# An antibody Fv against a DUF1579 protein

The target is a DUF1579 domain-containing protein from the bacterial order Hyphomicrobiales. The site lies mostly on β-strands, where a few hydrophobic side chains sit among polar and charged ones.

Target sequence: MDLYGWLVGSWEMQTVRHLDDGTTEESTGEIHFGWVLEGRAIQDIWIRPKRPAPSTMYGTTLRIFDPGIGGWHIIWSDPLNQDYSRQIGRAEGKDIVQVGEDSRGLKARWRFTEITADSFHWIGEERPSDSDPWQITYEHFARRTGP

Starting Fv: VH: EVQLVESGGGLIQPGGSLRLSCVVSGFTVSNYYISWIRQAPGKGLEWVSVIGYEDKTNYADSVKGRFTISRDSSQNTLYLQMNSLRAEDTAVYYCARLLILSHAWGQGTLVTVSS VL: DIQMTQSPSPLSASVGDRVTITCQASQDIEISLNWYQQKPGKAPKLLIHDASTLAAGVPSRFSGSGSGTDFTFTISSLQPEDIATYYCQQNYRSPYTFGGGTKVEIK

Predicted complex (target, then binder):
């Protein structure tokens, strides 16, 4: 199942961070995806802001298909912020939805939406419990820059 | 190609109302952050308003309570409703997608507020 | 709101000169600072984002530096086509405010 293979290559992104007081921050970023483990997994590098500026986020995601659950294990690590999480990724219509918990124990939902060959809109949301509404934390507007 | 085209500017008396339109092409208006930026004659750029995710809006203090930003996805159009206009609102009004990697500005529409 | 203060305004220089414009934020904005060029009758054009990163297609004679509250925009060798007004803008915290502008003229 090749849910994420379209991502392979290099991307630039614009990030919108949503703050608790209802204001926003913007930054740029880079994302680079490649196949690893002889095609058994896809791995990325996410960098914010876009180099050569000093990074405030520099992380990696490993995505591995598990036929036993019919989904992908998602393992995020950002050692600059000590931010680690695990999620399960599945298709949802034309979108990809990744659900799990962040390192603080909040429920997290990360979505790839508006997907084309050369662009996507990534949305990150969180909530304290399943009964709470989702609250947006980040968006990424990405455009492909290379194969 | 991404394009933004403003219209609806003109001469209006103080206290009047005017609605600006910004027709966009090359992207879906509801999927992006889009701002109104204005520039008084001979003056600098002033950010006015933005609409973003789930139609969340924000306004400069100078226009808060008088101006309303909105959009209509079916017409791919952004609006700025301007009420209680003042002389200091006289400016060229730009709509802009201010995403750093995908910047785009319209050519502007002039609003003149005078007796 | 975050106030952005530019200097000088205006600025006169000769072709080939190094031109420096500064921008000061009223609070720490890290590197969230953009520079725009605006020619008469035209919409602004983004030159630099994240304080120092050139936008696509922008000539290398343009550069930016700084972090925190103090930022510098430089044209290493002024060309005739660089006659314009230059604006800084912060995108650290909405509303994303602009500096007052610096008009660059050939003397």

All structures and outcomes here come from computational prediction, and none from experiment. Residues are numbered sequentially along each chain, not by an antibody scheme.

In the starting model, the heavy chain covers target Q14, V16, E139 and F141, while light-chain CDR-L3 runs along the target strand bearing T24, E25 and E26. Each variant is made from, and compared with, the best design so far, called the parent.

## The CDR3 loops

Heavy-chain L101P/S102V alters CDR-H3, where L101 rests against target E12 and M13 and S102 grazes target R143. The variant is a far poorer predicted binder than its parent and cannot be placed reliably on the target. Proline may distort the loop, but its effect cannot be separated from that of valine.

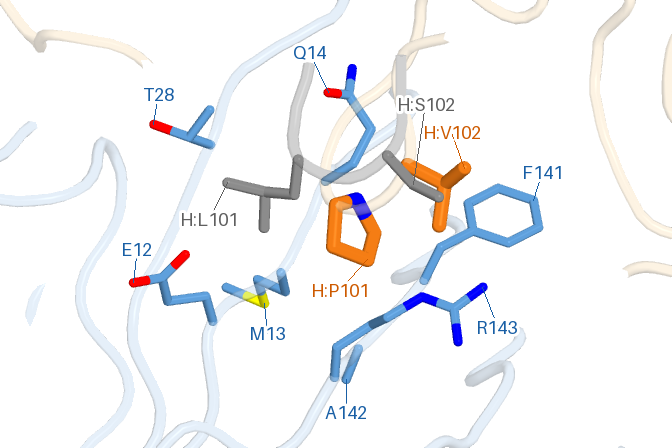
Heavy-chain L101P/S102V, laid onto the parent's pose near target E12, M13 and R143, with old side chains gray, new ones orange and target residues blue. The close-ups each come from a single predicted structure, whose polar contacts are dashed; the text follows the consensus of the predictions, so the two can differ.

Light-chain N91Q lengthens a CDR-L3 residue that lies against target E26 and pairs with it through a backbone hydrogen bond. The result is a poorer predicted binder. Its position on the target is uncertain, so the contacts offer no explanation.

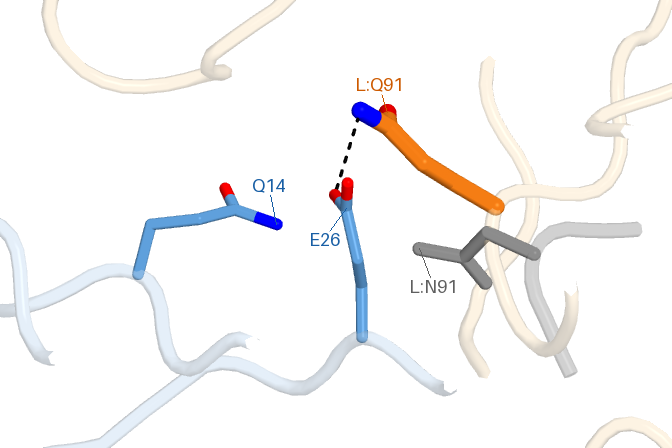
Light-chain N91Q beside target Q14 and E26.

## CDR-H1 and CDR-H2

Heavy-chain Y32W/K56R replaces a CDR-H1 tyrosine that contacts target F141 and a CDR-H2 lysine that brushes target I136. This variant is a better predicted binder and becomes the parent. The tryptophan still meets F141, while the arginine only skims target H18 and I136. A broader ring against F141 is a plausible reason, though neither mutation is tested alone.

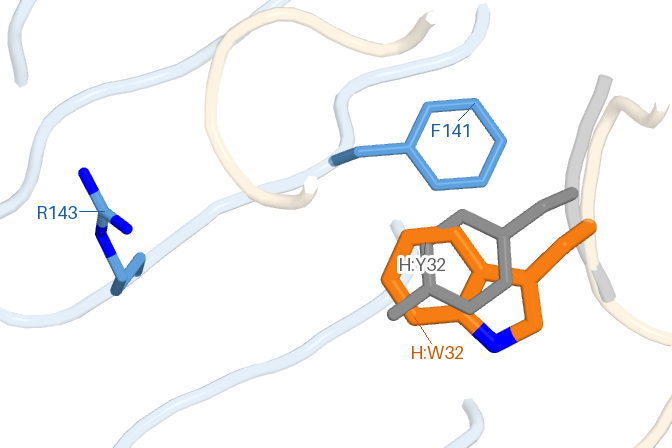
Heavy-chain Y32W with target F141 and R143.

## CDR-L3 and its partner strand

Light-chain N91Q is also made in this parent, where the asparagine has both the backbone pairing and a further hydrogen bond with target E26. Here it gives a far poorer predicted binder. Glutamine still bonds to E26, but the backbone pairing passes to light-chain Y92, and light-chain D50 loses its bond to target T28. The extra methylene appears to shift the loop along the strand.

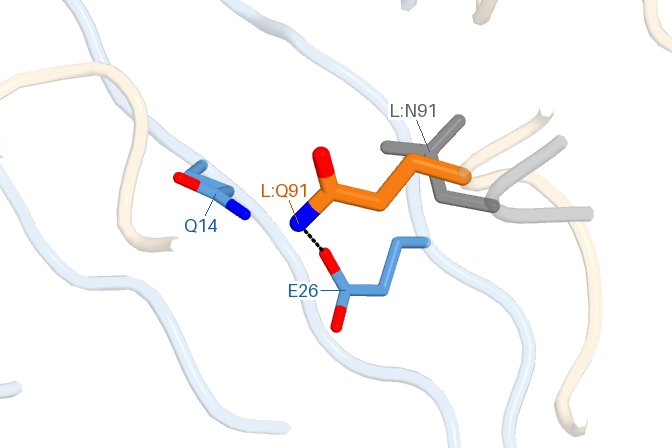
Light-chain N91Q with target Q14 and E26.

Light-chain S94T adds a methyl group to a serine that hydrogen-bonds to both backbone and side chain of target T24. The variant is a poorer predicted binder. Threonine holds no lasting contact, although light-chain Y92 and Y96 gain bonds to target E25 and E26, respectively. A branched side chain probably fits badly where the backbones come so close.

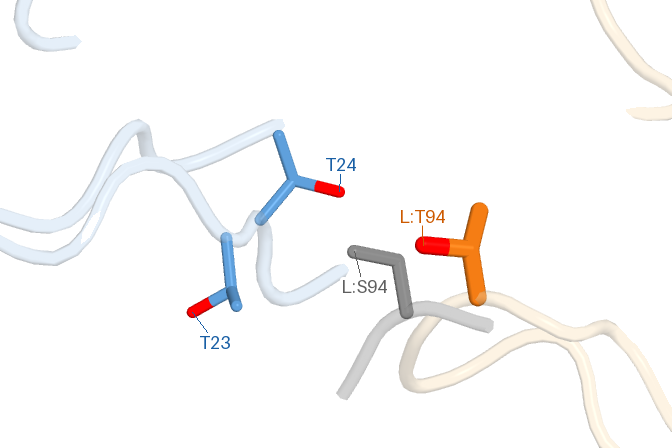
Light-chain S94T beside target T23 and T24.

Light-chain Y92R/R93N changes a tyrosine in faint contact with target T24 to E26, and an arginine that lies against target L19, T23 and E25, forming a salt bridge with the last. A far poorer predicted binder results, with no dependable placement. An arginine one position earlier may be unable to replace that salt bridge, though either mutation could be responsible.

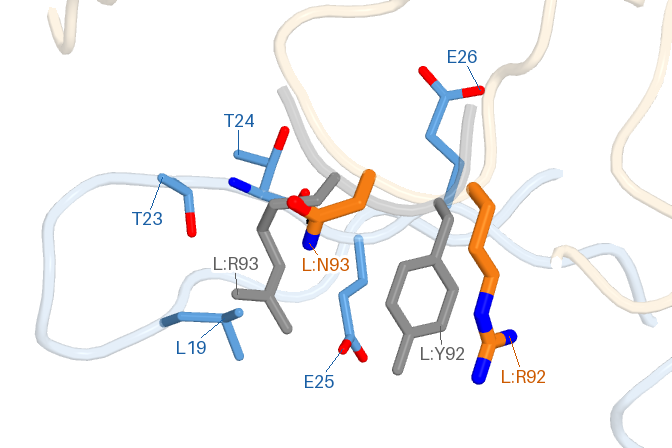
Light-chain Y92R/R93N near target L19, T23 and E25.

## CDR-H3 and the surface around target F141

Heavy-chain S102F replaces a serine that has no persistent target contact in this parent. The variant is a far better predicted binder and is carried forward. The phenylalanine lies against target Q14, F141, A142 and R143, and heavy-chain L99 and L101 gain contacts with target E26 and T28, respectively. The ring probably covers surface that serine leaves bare, outweighing losses such as the bond from heavy-chain Y53 to target R111.

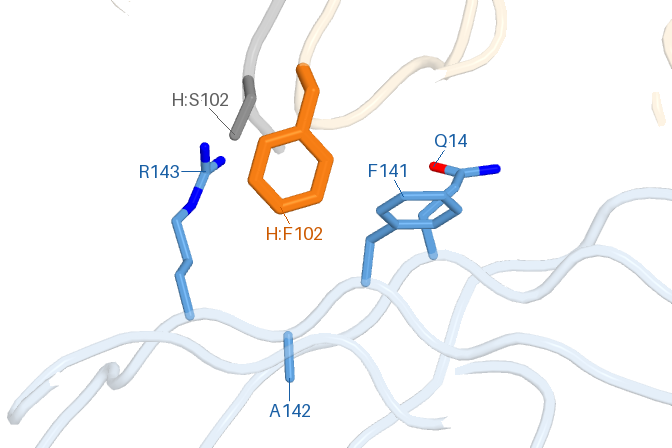
Heavy-chain S102F with target Q14, F141, A142 and R143.

Heavy-chain W32Y/F102E changes two rings that touch target F141, restoring tyrosine at one position and putting an acid at the other. This is a far poorer predicted binder. The glutamate forms a salt bridge with target R143, but the phenylalanine's packing is gone and the tyrosine makes no stable contact. Charge pairing seems a weak substitute for buried ring surface, although the reversion may contribute.

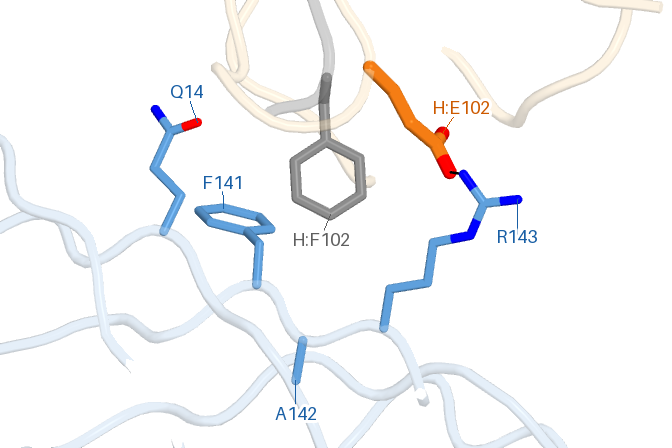
Heavy-chain F102E near target Q14, F141 and R143.

Heavy-chain L101F enlarges a leucine that contacts target E12, M13 and T28 and whose backbone bonds to target Q14 and R143. It yields a poorer predicted binder. The ring keeps the packing and extends it to R143, but the bond to Q14 disappears, as does the contact between heavy-chain F102 and Q14. The added bulk likely nudges the loop out of place.

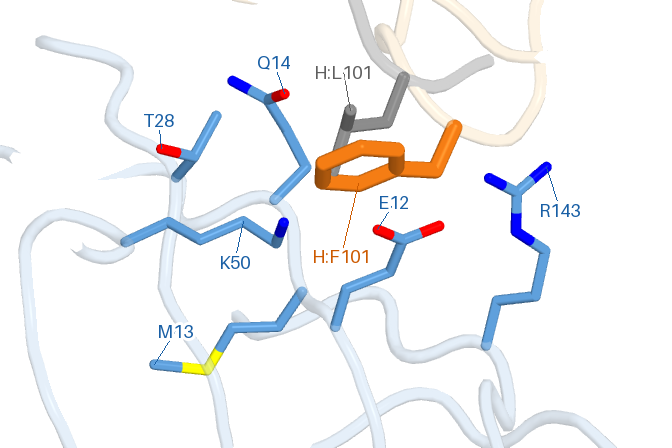
Heavy-chain L101F among target E12, M13, Q14, T28 and R143.

## The CDR1 loops and their neighbours

Heavy-chain N31S shortens a CDR-H1 residue that touches and hydrogen-bonds to target E114. The variant is about as good a predicted binder as the parent, which is retained. Serine keeps the hydrogen bond, suggesting that asparagine's extra contact matters little.

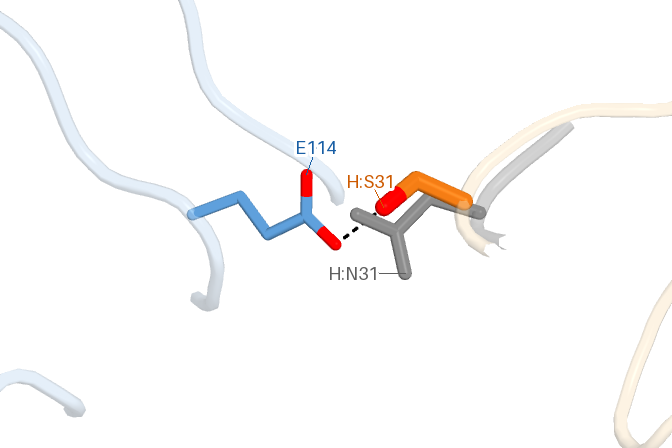
Heavy-chain N31S beside target E114.

Heavy-chain Y33D is combined with light-chain Y96I. The heavy-chain tyrosine contacts target V16, E139 and F141 and bonds to H18 and E139; the light-chain tyrosine bonds to target T24 and leans on E26. Together the mutations make a far poorer predicted binder. Aspartate sits near the like-charged E139, isoleucine finds no steady partner, and light-chain N91 loses its backbone pairing. Repulsion and lost packing may both contribute.

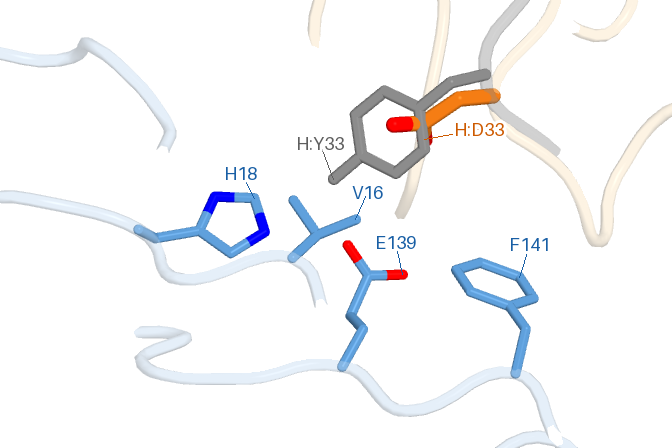
Heavy-chain Y33D with target V16, H18, E139 and F141.

Light-chain S32F puts a ring in CDR-L1, where serine only just reaches target E26. The outcome is a poorer predicted binder. Phenylalanine gains contact with target S27 and P49, while heavy-chain L99 loses target E26. The new packing at the rim may come at the expense of the central fit.

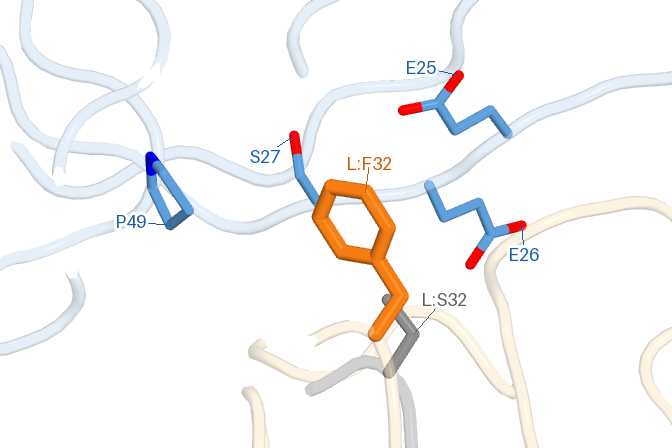
Light-chain S32F near target E26, S27 and P49.

## Across the middle of the site

Heavy-chain F102L accompanies light-chain R93K/Y96F. In the parent, these residues respectively supply the packing around target F141, the salt bridge to target E25 and a hydrogen bond to target T24. The variant is a far poorer predicted binder, and its pose is unresolved. Each mutation is conservative, but losing a ring, a guanidinium group and a hydroxyl together may be too much; their shares are unknown.

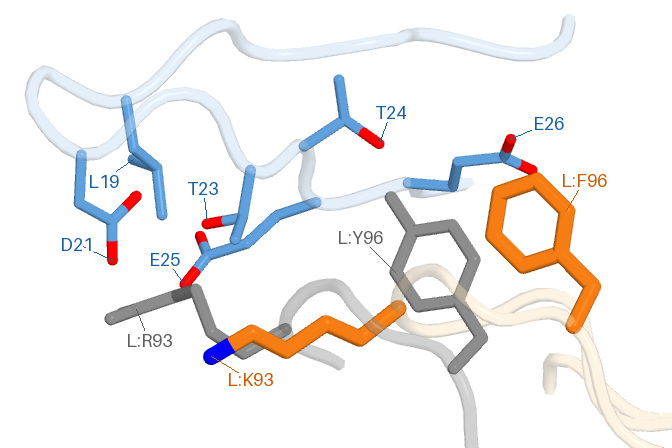
Light-chain R93K/Y96F near target L19, T24, E25 and E26.

Heavy-chain Y33R/R56Y exchanges the tyrosine bonded to target H18 and E139 with the arginine that skims target H18 and I136. The swap produces a far poorer predicted binder. The new arginine touches target V16 and F141 and bonds to T24, but does not engage E139 despite its opposite charge. The new tyrosine reaches target H18, G22 and T24, while light-chain S94 loses a bond to T24. Leaving E139 and disturbing CDR-L3 could both be costly.

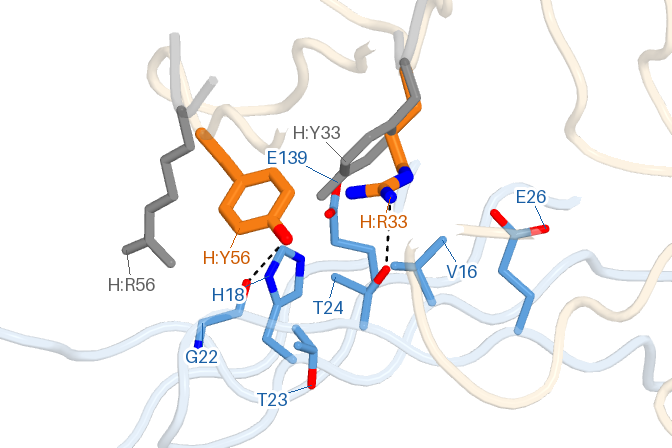
Heavy-chain Y33R/R56Y with target V16, H18, G22, T24 and E139.

Heavy-chain L98H alters a CDR-H3 leucine in only glancing contact with target E26. It is a far poorer predicted binder, with no trustworthy placement. Target contacts do not explain this; the leucine may support the loop's shape.

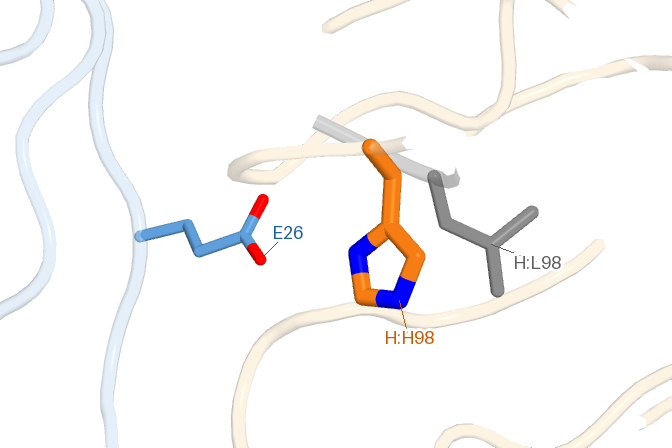
Heavy-chain L98H, laid onto the parent's pose beside target E26.

Heavy-chain N31S/Y33H/I100V changes the asparagine at target E114, the tyrosine at target H18 and E139, and an isoleucine whose backbone bonds to target Q14. This is a better predicted binder and becomes the parent. Histidine keeps the packing against target V16, E139 and F141 and the bond to E139, but not the bond to H18. Serine and valine preserve their predecessors' hydrogen bonds, and heavy-chain Y53 regains target R111. Since N31S alone is neutral, the gain probably involves the smaller ring, the valine or both.

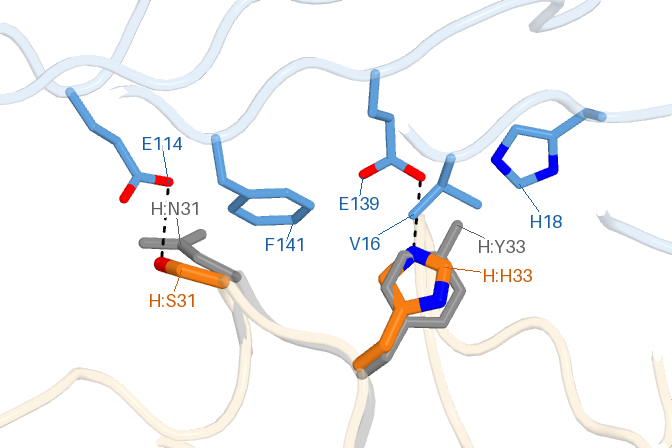
Heavy-chain N31S/Y33H with target V16, H18, E114, E139 and F141.

## CDR-L2 and CDR-L3

Light-chain D50H/N91Y/Y92H replaces the aspartate bonded to target T28, the asparagine paired with target E26, and the loosely engaged tyrosine beside it. The combination is a far poorer predicted binder. Light-chain H50 touches target P49 instead of T28, Y91 keeps the backbone pairing but lacks the other bond to E26, and H92 stays marginal. The lost hydrogen bonds are a likely cause, though no mutation is isolated.

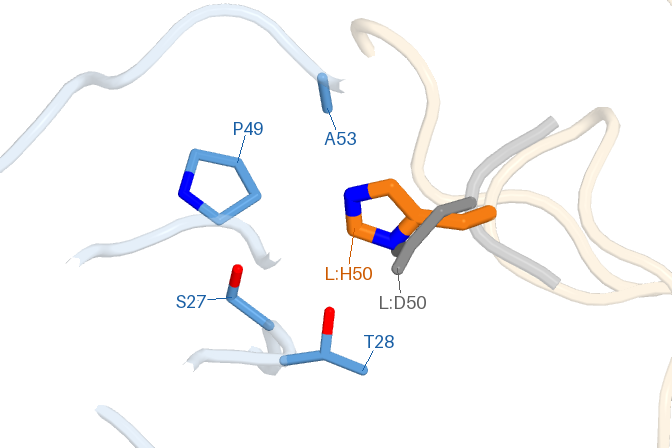
Light-chain D50H near target S27, T28, P49 and A53.

## The whole interface

The best design carries heavy-chain N31S/Y32W/Y33H/K56R/I100V/S102F with an unchanged light chain. It is a far better predicted binder than the starting Fv, and its interface is modelled with confidence.

Final Fv: VH: EVQLVESGGGLIQPGGSLRLSCVVSGFTVSSWHISWIRQAPGKGLEWVSVIGYEDRTNYADSVKGRFTISRDSSQNTLYLQMNSLRAEDTAVYYCARLLVLFHAWGQGTLVTVSS VL: DIQMTQSPSPLSASVGDRVTITCQASQDIEISLNWYQQKPGKAPKLLIHDASTLAAGVPSRFSGSGSGTDFTFTISSLQPEDIATYYCQQNYRSPYTFGGGTKVEIK

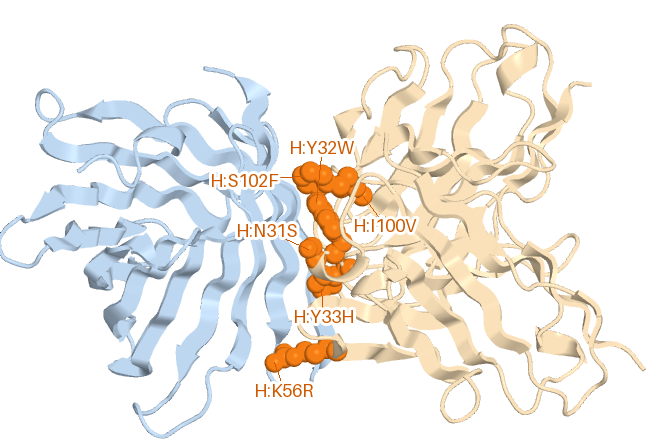
The final complex, with the target pale blue, the binder pale orange and side chains that differ from the start as orange spheres.

The predictions favor aromatic and hydrophobic cover around target F141. The clearest gain comes from phenylalanine at heavy-chain 102, while tryptophan at heavy-chain 32 is supported only alongside K56R. Heavy-chain 33 suits a ring that can hydrogen-bond to target E139, either histidine or tyrosine. Leucine is preferred at heavy-chain 98 and 101, and serine or asparagine serves at heavy-chain 31. Heavy-chain Y53, bonded to target R111 and E125, remains untested.

In the light chain, the predictions favor the existing polar fit: N91 and S94 paired with the target backbone, R93 at target E25, Y96 at target T24 and E26, and D50 at target T28. They disfavor extra bulk at light-chain 32, 91 and 94 and at heavy-chain 101. On the evidence of combined mutations, they also disfavor charged side chains at heavy-chain 33, an acid at heavy-chain 102 and proline at heavy-chain 101.